Student: The target is bacterial rubrerythrin: MEEKRKALMLEAFTGEARAHFRLLLFAQRADEEGYPQIARLFRAVAEAERVHARNHAMLLESVGSTEDNLKAAFETETFANQVAYPKLLKEAWALEDKAAIWFLSSARNAEERHARLYKHALEDLVAERMPVYQVCSHCGWIEEGEAPQMCPNCNKPRDYFIRIGD

The starting binder is a nanobody: EVQLVESGGGLVQPGGSLRLSCAASGSISLNDILAWYRQAPGKGRELVAGIIGEDQTYYADSVKGRFTISRDNAKNTLYLQMNSLRPEDTAVYYCAFFKMIPGTTGVPEYWGQGTLVTVSS

In silico complex, binder last:
Amino acid sequence: MEEKRKALMLEAFTGEARAHFRLLLFAQRADEEGYPQIARLFRAVAEAERVHARNHAMLLESVGSTEDNLKAAFETETFANQVAYPKLLKEAWALEDKAAIWFLSSARNAEERHARLYKHALEDLVAERMPVYQVCSHCGWIEEGEAPQMCPNCNKPRDYFIRIGD
Amino acid sequence: EVQLVESGGGLVQPGGSLRLSCAASGSISLNDILAWYRQAPGKGRELVAGIIGEDQTYYADSVKGRFTISRDNAKNTLYLQMNSLRPEDTAVYYCAFFKMIPGTTGVPEYWGQGTLVTVSS
């Protein structure tokens, strides 16, 4: 019963989370094409989908204490890096799909970095540090503190970094 | 533009080893896709081994366990260590670089001129 409930709610959550992100992309496209009224609608519905996804996740019991969430996030990034992405990359190489190889490899490298950041935060949990993060908008690589002159993962310049923090 | 020069080919007996090198004249970044292809007489080019990043590698089934691809970013050099060579490995070996164009899905290709490997008793 509990596993059937989790499977049902995982499917619902996954659908809503996917729709949420897709609608944000649609909104960006609508802005680029000069339809701000449509972009607004897409963003409003995307927010509703975020609310639905959060509510569905409550029954998944996948959000625990912050310490437990850091451990879970580290394990998820580690699994992605060691298992999931290598399998996808093998398939992309067999297809000789260079764009897919690049996108999958870049994401895998970024996720290895993310795992180290989670581990560091877990070790520092009681230190109450408030680091600034810099996220490369091209590949998702994260630096702590100041943005580098060039992204170490994708070699994009500093102005591709998005600041997360005060 | 990237120019590529292969070296290290030659004649070798079955069971022998060779190490191919590919020197790049241009800048290589971590996210460039680097590969070795080969072309036997009368056949098309086939992917032998690939690498992206420091250690994400791929090998064709026919060479898995016998060949090792590696890179030295400081020297802008790609390597192929070929062990337990067989007559069917006889081919011209080409190195290739594939660079992603930022913000697109376009992937320009750069190829070397090739180095001949002959495996014969």

How does it sit?

Tutor: Every structure and binding outcome here is computed, not measured. Numbering runs sequentially along each chain, without an antibody scheme. The binder lies mainly against target helices: its I33, I52 and Y58 gather around target W93, and its N31, I52 and M100 around target W102. Binder F98 and V107 rest on target K98, while framework Y37 hydrogen-bonds to target E96 and K98. This is our first template, the best design so far, on which each mutant is built.

Student: Classify the effect of F98R with T105Y on binding as increased, decreased or unchanged.

Tutor: Greatly decreased, in the prediction. In CDR3, F98 lies against target K98 and T105 grazes target A99 and F103. The mutant cannot be placed reliably, so its contacts are unknown. Arginine beside a lysine may cause repulsion, though the bulky tyrosine could also contribute.

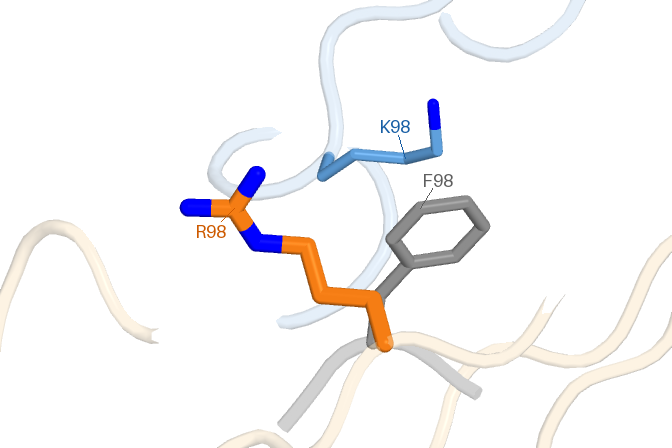
F98R beside target K98, with the old side chain gray, the new one orange and the target blue. Each close-up shows one of several predicted models, with close polar atoms joined by dashes; the text follows the consensus of the predictions, so the two can differ.

Student: Say what S29P with Y58H does to the interaction.

Tutor: Nothing notable; the modelled interaction holds. Proline in CDR1 settles against target N155. In CDR2, the smaller histidine keeps target W93 but gives up K90 and A94, while binder Q56 gains hydrogen bonds to target S105 and N109. Gains and losses may cancel.

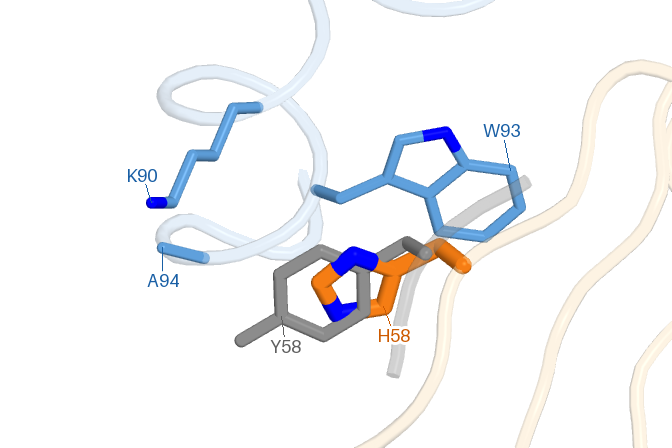
Y58H with target K90, W93 and A94.

Student: Is S29L with T105V favourable or unfavourable for binding?

Tutor: Neither; the prediction looks neutral. Leucine leans on target N155, which serine only brushes, while valine loses threonine's faint touch on target A99 and F103. The extra hydrophobic surface brings no evident benefit, and the template stays.

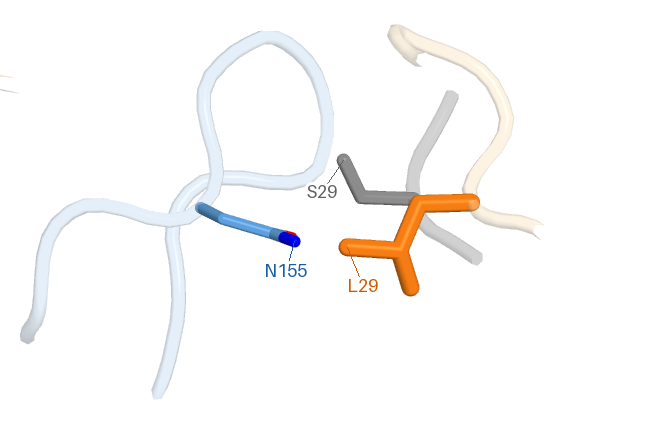
S29L with target N155.

Student: Is K99R with P108N deleterious to binding?

Tutor: No; it is predicted to be advantageous, and both edits enter the template. Neither CDR3 position has a stable target contact before or after, so contacts don't explain the gain. Replacing proline might let the loop adopt a more suitable shape.

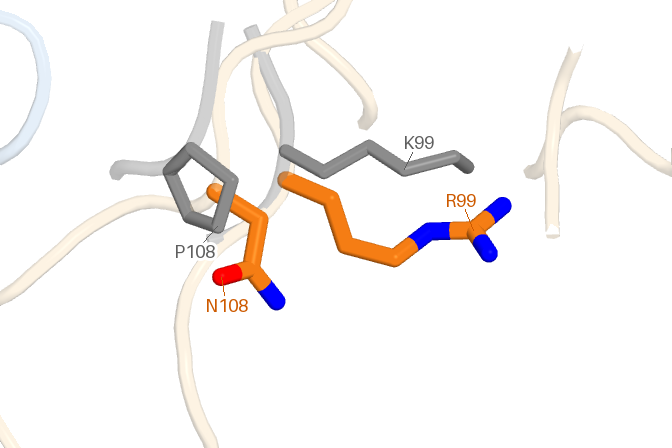
K99R and P108N, with no target residue near enough to draw.

Student: Does G50T with I51L leave binding increased, decreased or unchanged?

Tutor: Predicted binding is sharply decreased. Both CDR2 residues only skim target W93 in the template, and the mutant has no dependable placement. There may be no room for threonine where glycine sits, or leucine may disturb the binder's own packing.

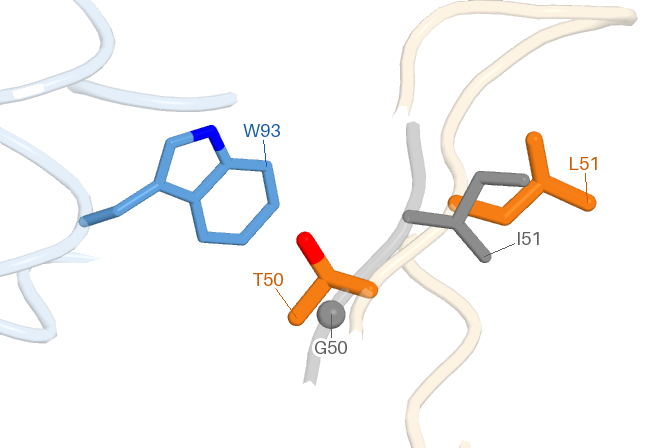
G50T and I51L with target W93.

Student: What does I52W with Q56E do to the interaction?

Tutor: Little; it is expected to hold. Binder I52 touches target W93, I101 and S105, whereas the larger tryptophan lies along S105, S106 and N109. Glutamate keeps glutamine's contact with target L89 and hydrogen-bonds to S105. It looks like an even trade.

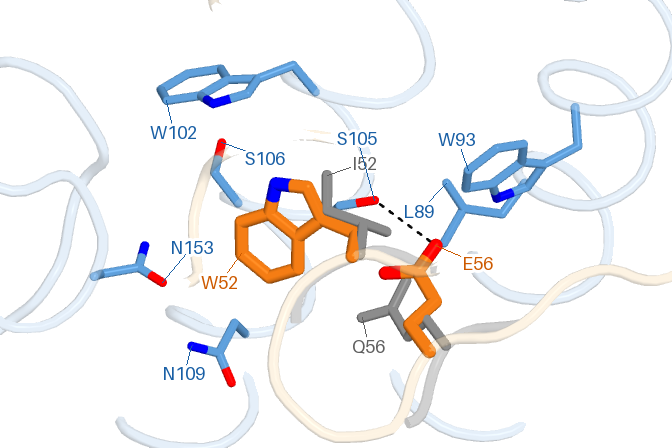
I52W and Q56E among target residues including L89, W93, S105, S106 and N109.

Student: State whether N31K with I51V is favourable or unfavourable.

Tutor: Neither, as computed. In CDR1, lysine retains the backbone hydrogen bond to target W102 but exchanges asparagine's other helix contacts for target C154 and N155. A bond made by the backbone can survive a side-chain swap, which may explain the tolerance. Binder position 51 stays at the fringe of target W93.

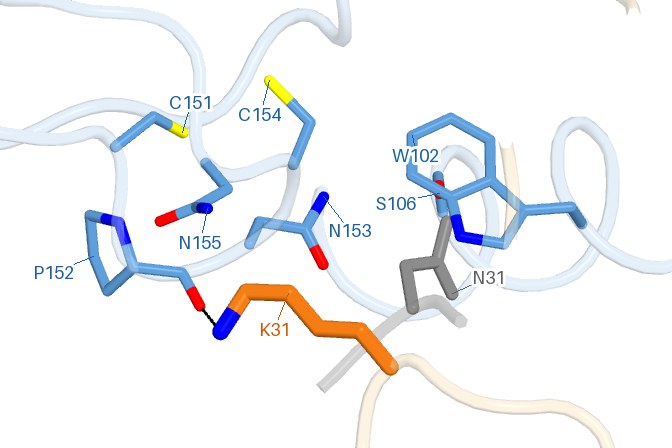
N31K with target W102, S106 and the loop from C151 to N155.

Student: Is S29A with F98L deleterious?

Tutor: No, it is predicted to be neutral. Alanine fits more closely than serine against target C154 and N155, and binder L30 and N31 form backbone hydrogen bonds with that loop. Leucine still covers target K98, but binder Y37 loses its hydrogen bonds, perhaps offsetting the gain. Neither edit is kept.

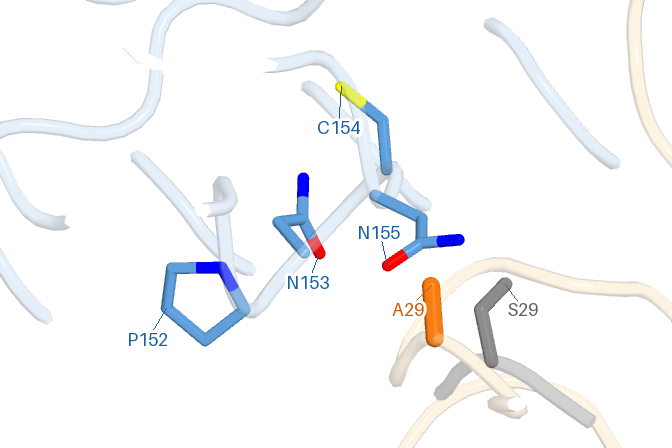
S29A with target P152, N153, C154 and N155.

Student: How would you classify the effect of L30S with F98K?

Tutor: Computed binding is greatly decreased. The template's L30 lightly touches target P152 and N153, and its F98 meets target K98; no trustworthy complex emerges for the mutant. Both positive replacements at binder position 98 fare badly while leucine is tolerated, suggesting repulsion, although neither comes alone.

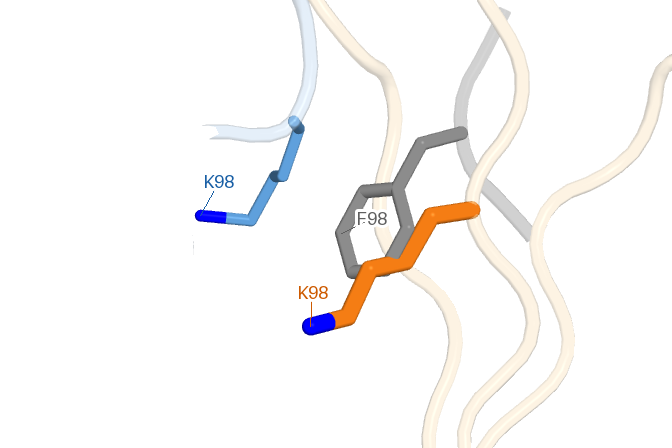
Binder edit F98K beside the target's own K98.

Student: Say what Q56D with V107P does to the interaction.

Tutor: It tightens the modelled interaction, and both edits are carried forward. Aspartate keeps the contact with target L89 and adds a hydrogen bond to W93 and a salt bridge to R108, so a short acid seems well matched here. Proline rests on target K98, as valine does. Binder L30 also engages target W141 and P152, while binder Y37 loses its hydrogen bonds. The credit can't be divided between the edits.

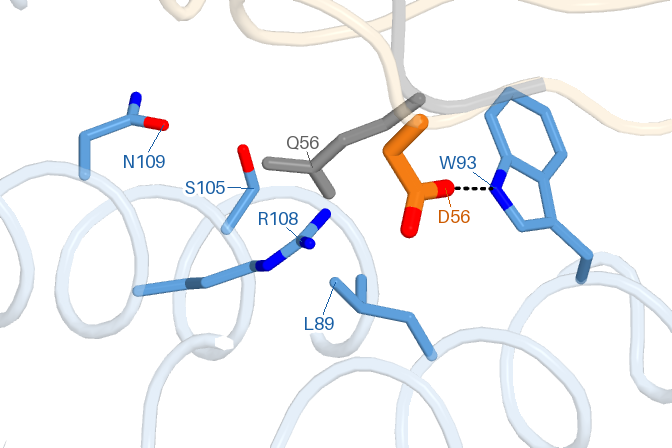
Q56D with target L89, W93, S105, R108 and N109.

Student: Is S29L with D55G favourable or unfavourable?

Tutor: Unfavourable, by prediction. Glycine removes binder D55's salt bridge to target R108. Leucine keeps target N155 but loses C154, and binder L30 lets go of target N109, W141 and P152. S29L is tolerated in the earlier mutant, so its bulk may matter only once CDR1 sits closely against this loop.

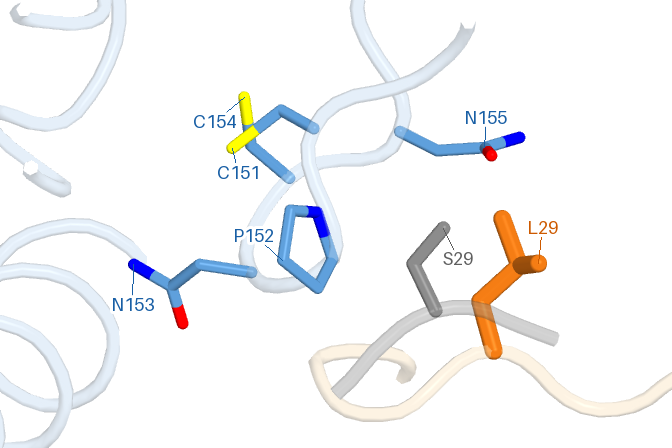
S29L with the target loop from C151 to N155.

Student: Are L30R, E54K and Y58R together deleterious?

Tutor: Yes, deleterious in the model. Binder R30 loses leucine's packing against target N109 and W141 and its backbone bond to P152. Binder K54 loses a faint contact, while R58 keeps target W93 and adds A94. The bridge from binder D55 to target R108 also goes; added positive charge may be unwelcome near that arginine.

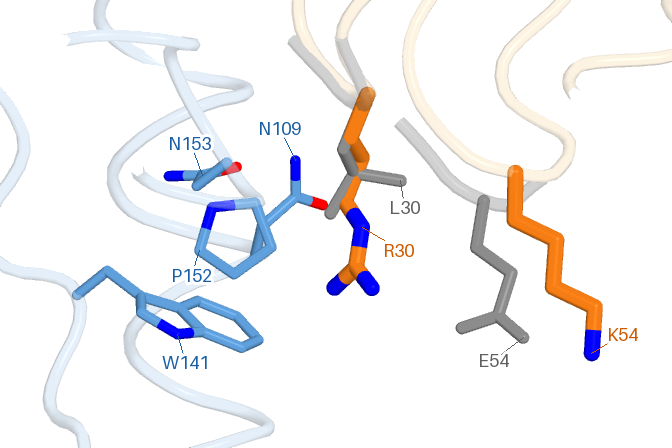
L30R and E54K with target N109, W141, P152 and N153.

Student: Classify binding after S29G with M100L: increased, decreased or unchanged?

Tutor: Decreased by a wide predicted margin. Glycine gives up serine's contacts with target C154 and N155, and binder L30 again loses its hold, perhaps because CDR1 becomes too flexible. In CDR3, leucine keeps target W102 and F103 but misses A99, which the longer methionine reaches. Either edit could be responsible.

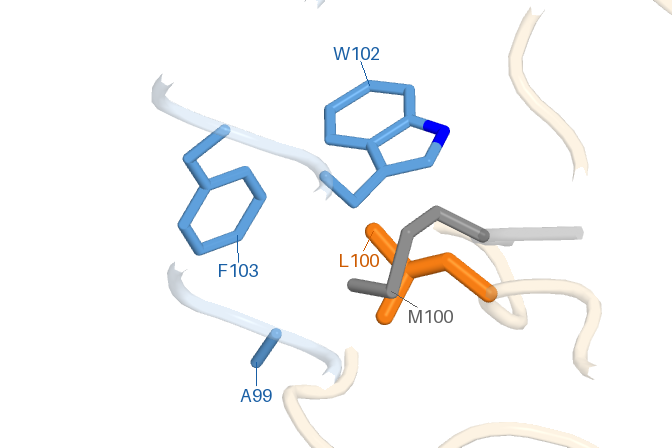
M100L with target A99, W102 and F103.

Student: What do I101E, T105V and G106R do to the interaction?

Tutor: They are predicted to tighten it, and all join the template. Binder I101 hardly reaches target H138 and K156, whereas glutamate forms a salt bridge with that lysine. Valine trades a glancing contact with target A99 for packing on F103, and arginine finds no lasting partner. Charge pairing and hydrophobic packing plausibly both help.

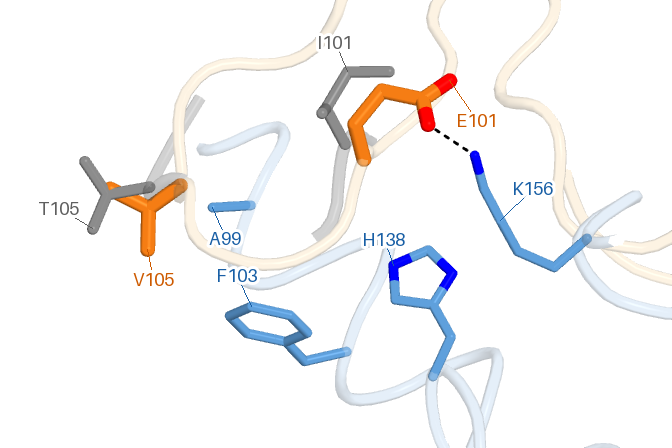
I101E and T105V with target A99, F103, H138 and K156.

Student: State whether D56Q, F98L and E101I together are favourable or unfavourable.

Tutor: Strongly unfavourable, as modelled. The reversions remove the salt bridges to target R108 and K156 and the hydrogen bond to W93. Leucine still touches target K98, and a new bridge from binder E109 to that lysine doesn't compensate. Since F98L is tolerated earlier, the lost acids are the likelier cause.

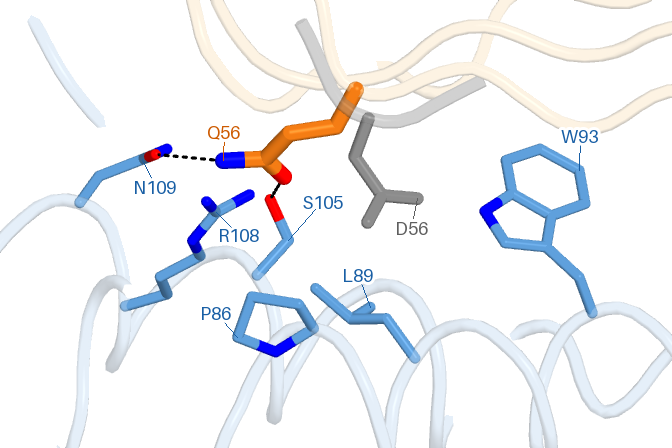
D56Q with target P86, L89, W93, S105, R108 and N109.

Student: Is the combination of I51V, G53P and Y58F deleterious?

Tutor: Yes, severely so in the prediction. The edited residues' contacts hardly change: phenylalanine still meets target W93, and the others remain peripheral. Yet binder D55 loses target R108, binder D56 loses target L89, and binder N31 no longer packs against target W102. Proline may distort CDR2 by forbidding a backbone shape that glycine allows.

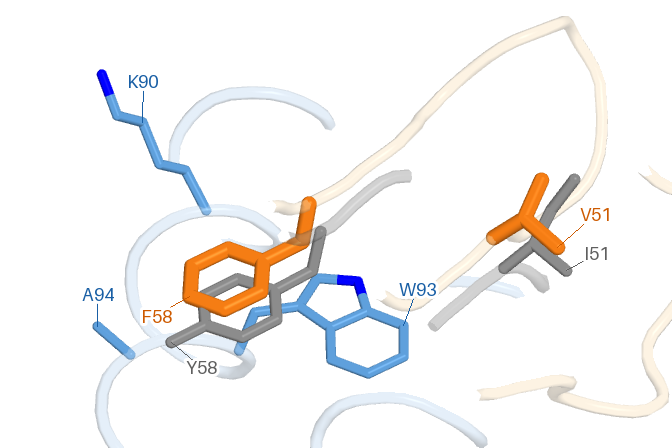
Y58F and I51V with target K90, W93 and A94.

Student: Is binding increased, decreased or unchanged by S29R with D55F?

Tutor: It is expected to be much decreased. The template's S29 hydrogen-bonds to the backbone of target N153; arginine loses that bond and brings positive charge near target K156. Binder L30's contacts fall away too. Phenylalanine, being uncharged, cannot replace aspartate's bridge to target R108.

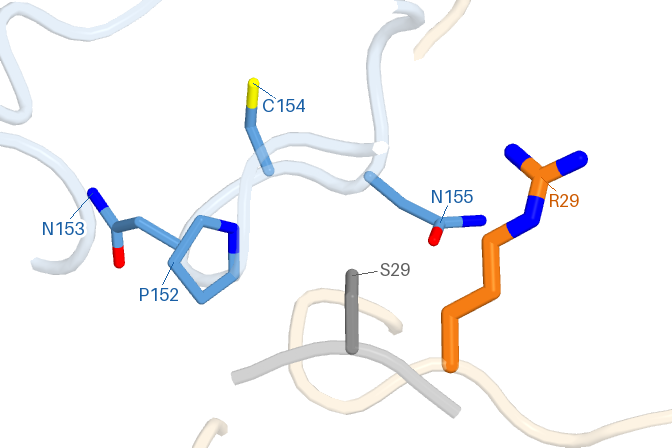
S29R with target P152, N153, C154 and N155.

Student: Say what S29L with D56E does to the interaction.

Tutor: It loosens the computed interaction considerably. Glutamate keeps target L89 and the R108 bridge but loses the W93 hydrogen bond. Leucine loses target N153 and C154, and binder L30 disengages again. Preserving the charge is apparently not enough when these close fits are disturbed.

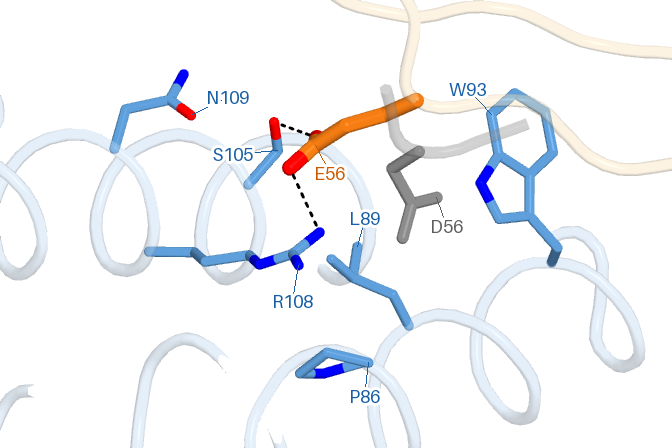
D56E with target P86, L89, W93, S105, R108 and N109.

Student: Which design comes out best overall?

Tutor: The template carrying Q56D, K99R, I101E, T105V, G106R, V107P and P108N, predicted to bind far better than the start, with a confidently modelled interface: EVQLVESGGGLVQPGGSLRLSCAASGSISLNDILAWYRQAPGKGRELVAGIIGEDDTYYADSVKGRFTISRDNAKNTLYLQMNSLRPEDTAVYYCAFFRMEPGTVRPNEYWGQGTLVTVSS

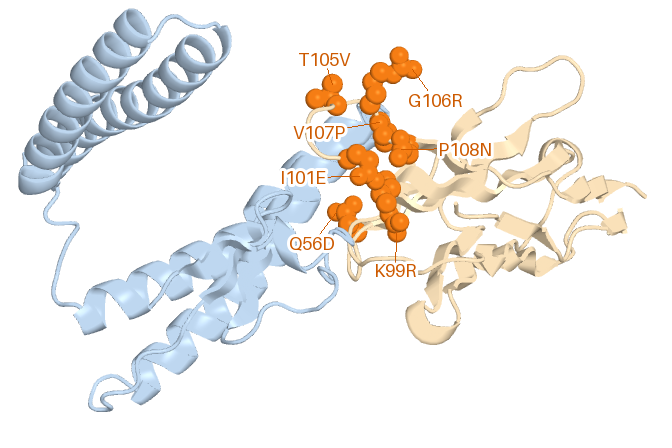
The final complex, with the target pale blue, the binder pale orange and side chains that differ from the start as orange spheres.

Student: So what does this target want from a binder?

Tutor: The predictions favour a hydrophobic centre with acids at its edges. Binder I33, I52 and Y58 cover target W93, binder M100 covers target W102 and F103, and binder V105 adds to the F103 contact. Binder F98 and P107 offer nonpolar surfaces to target K98. Around these, binder D55 and D56 pair with target R108, and binder E101 with target K156. Of the side chains tried at position 56, only aspartate also hydrogen-bonds to target W93.

In CDR1, they favour a small serine at 29, leucine at 30 against target W141, and asparagine at 31 linking the target's helix to its loop around N153, though lysine is tolerated there on an earlier template.

They argue against positive charge at binder positions 30 and 98, bulk or glycine at 29 once CDR1 is seated, removing the acids, and replacing G50 or G53. Because every mutant combines edits, each of these preferences remains an inference.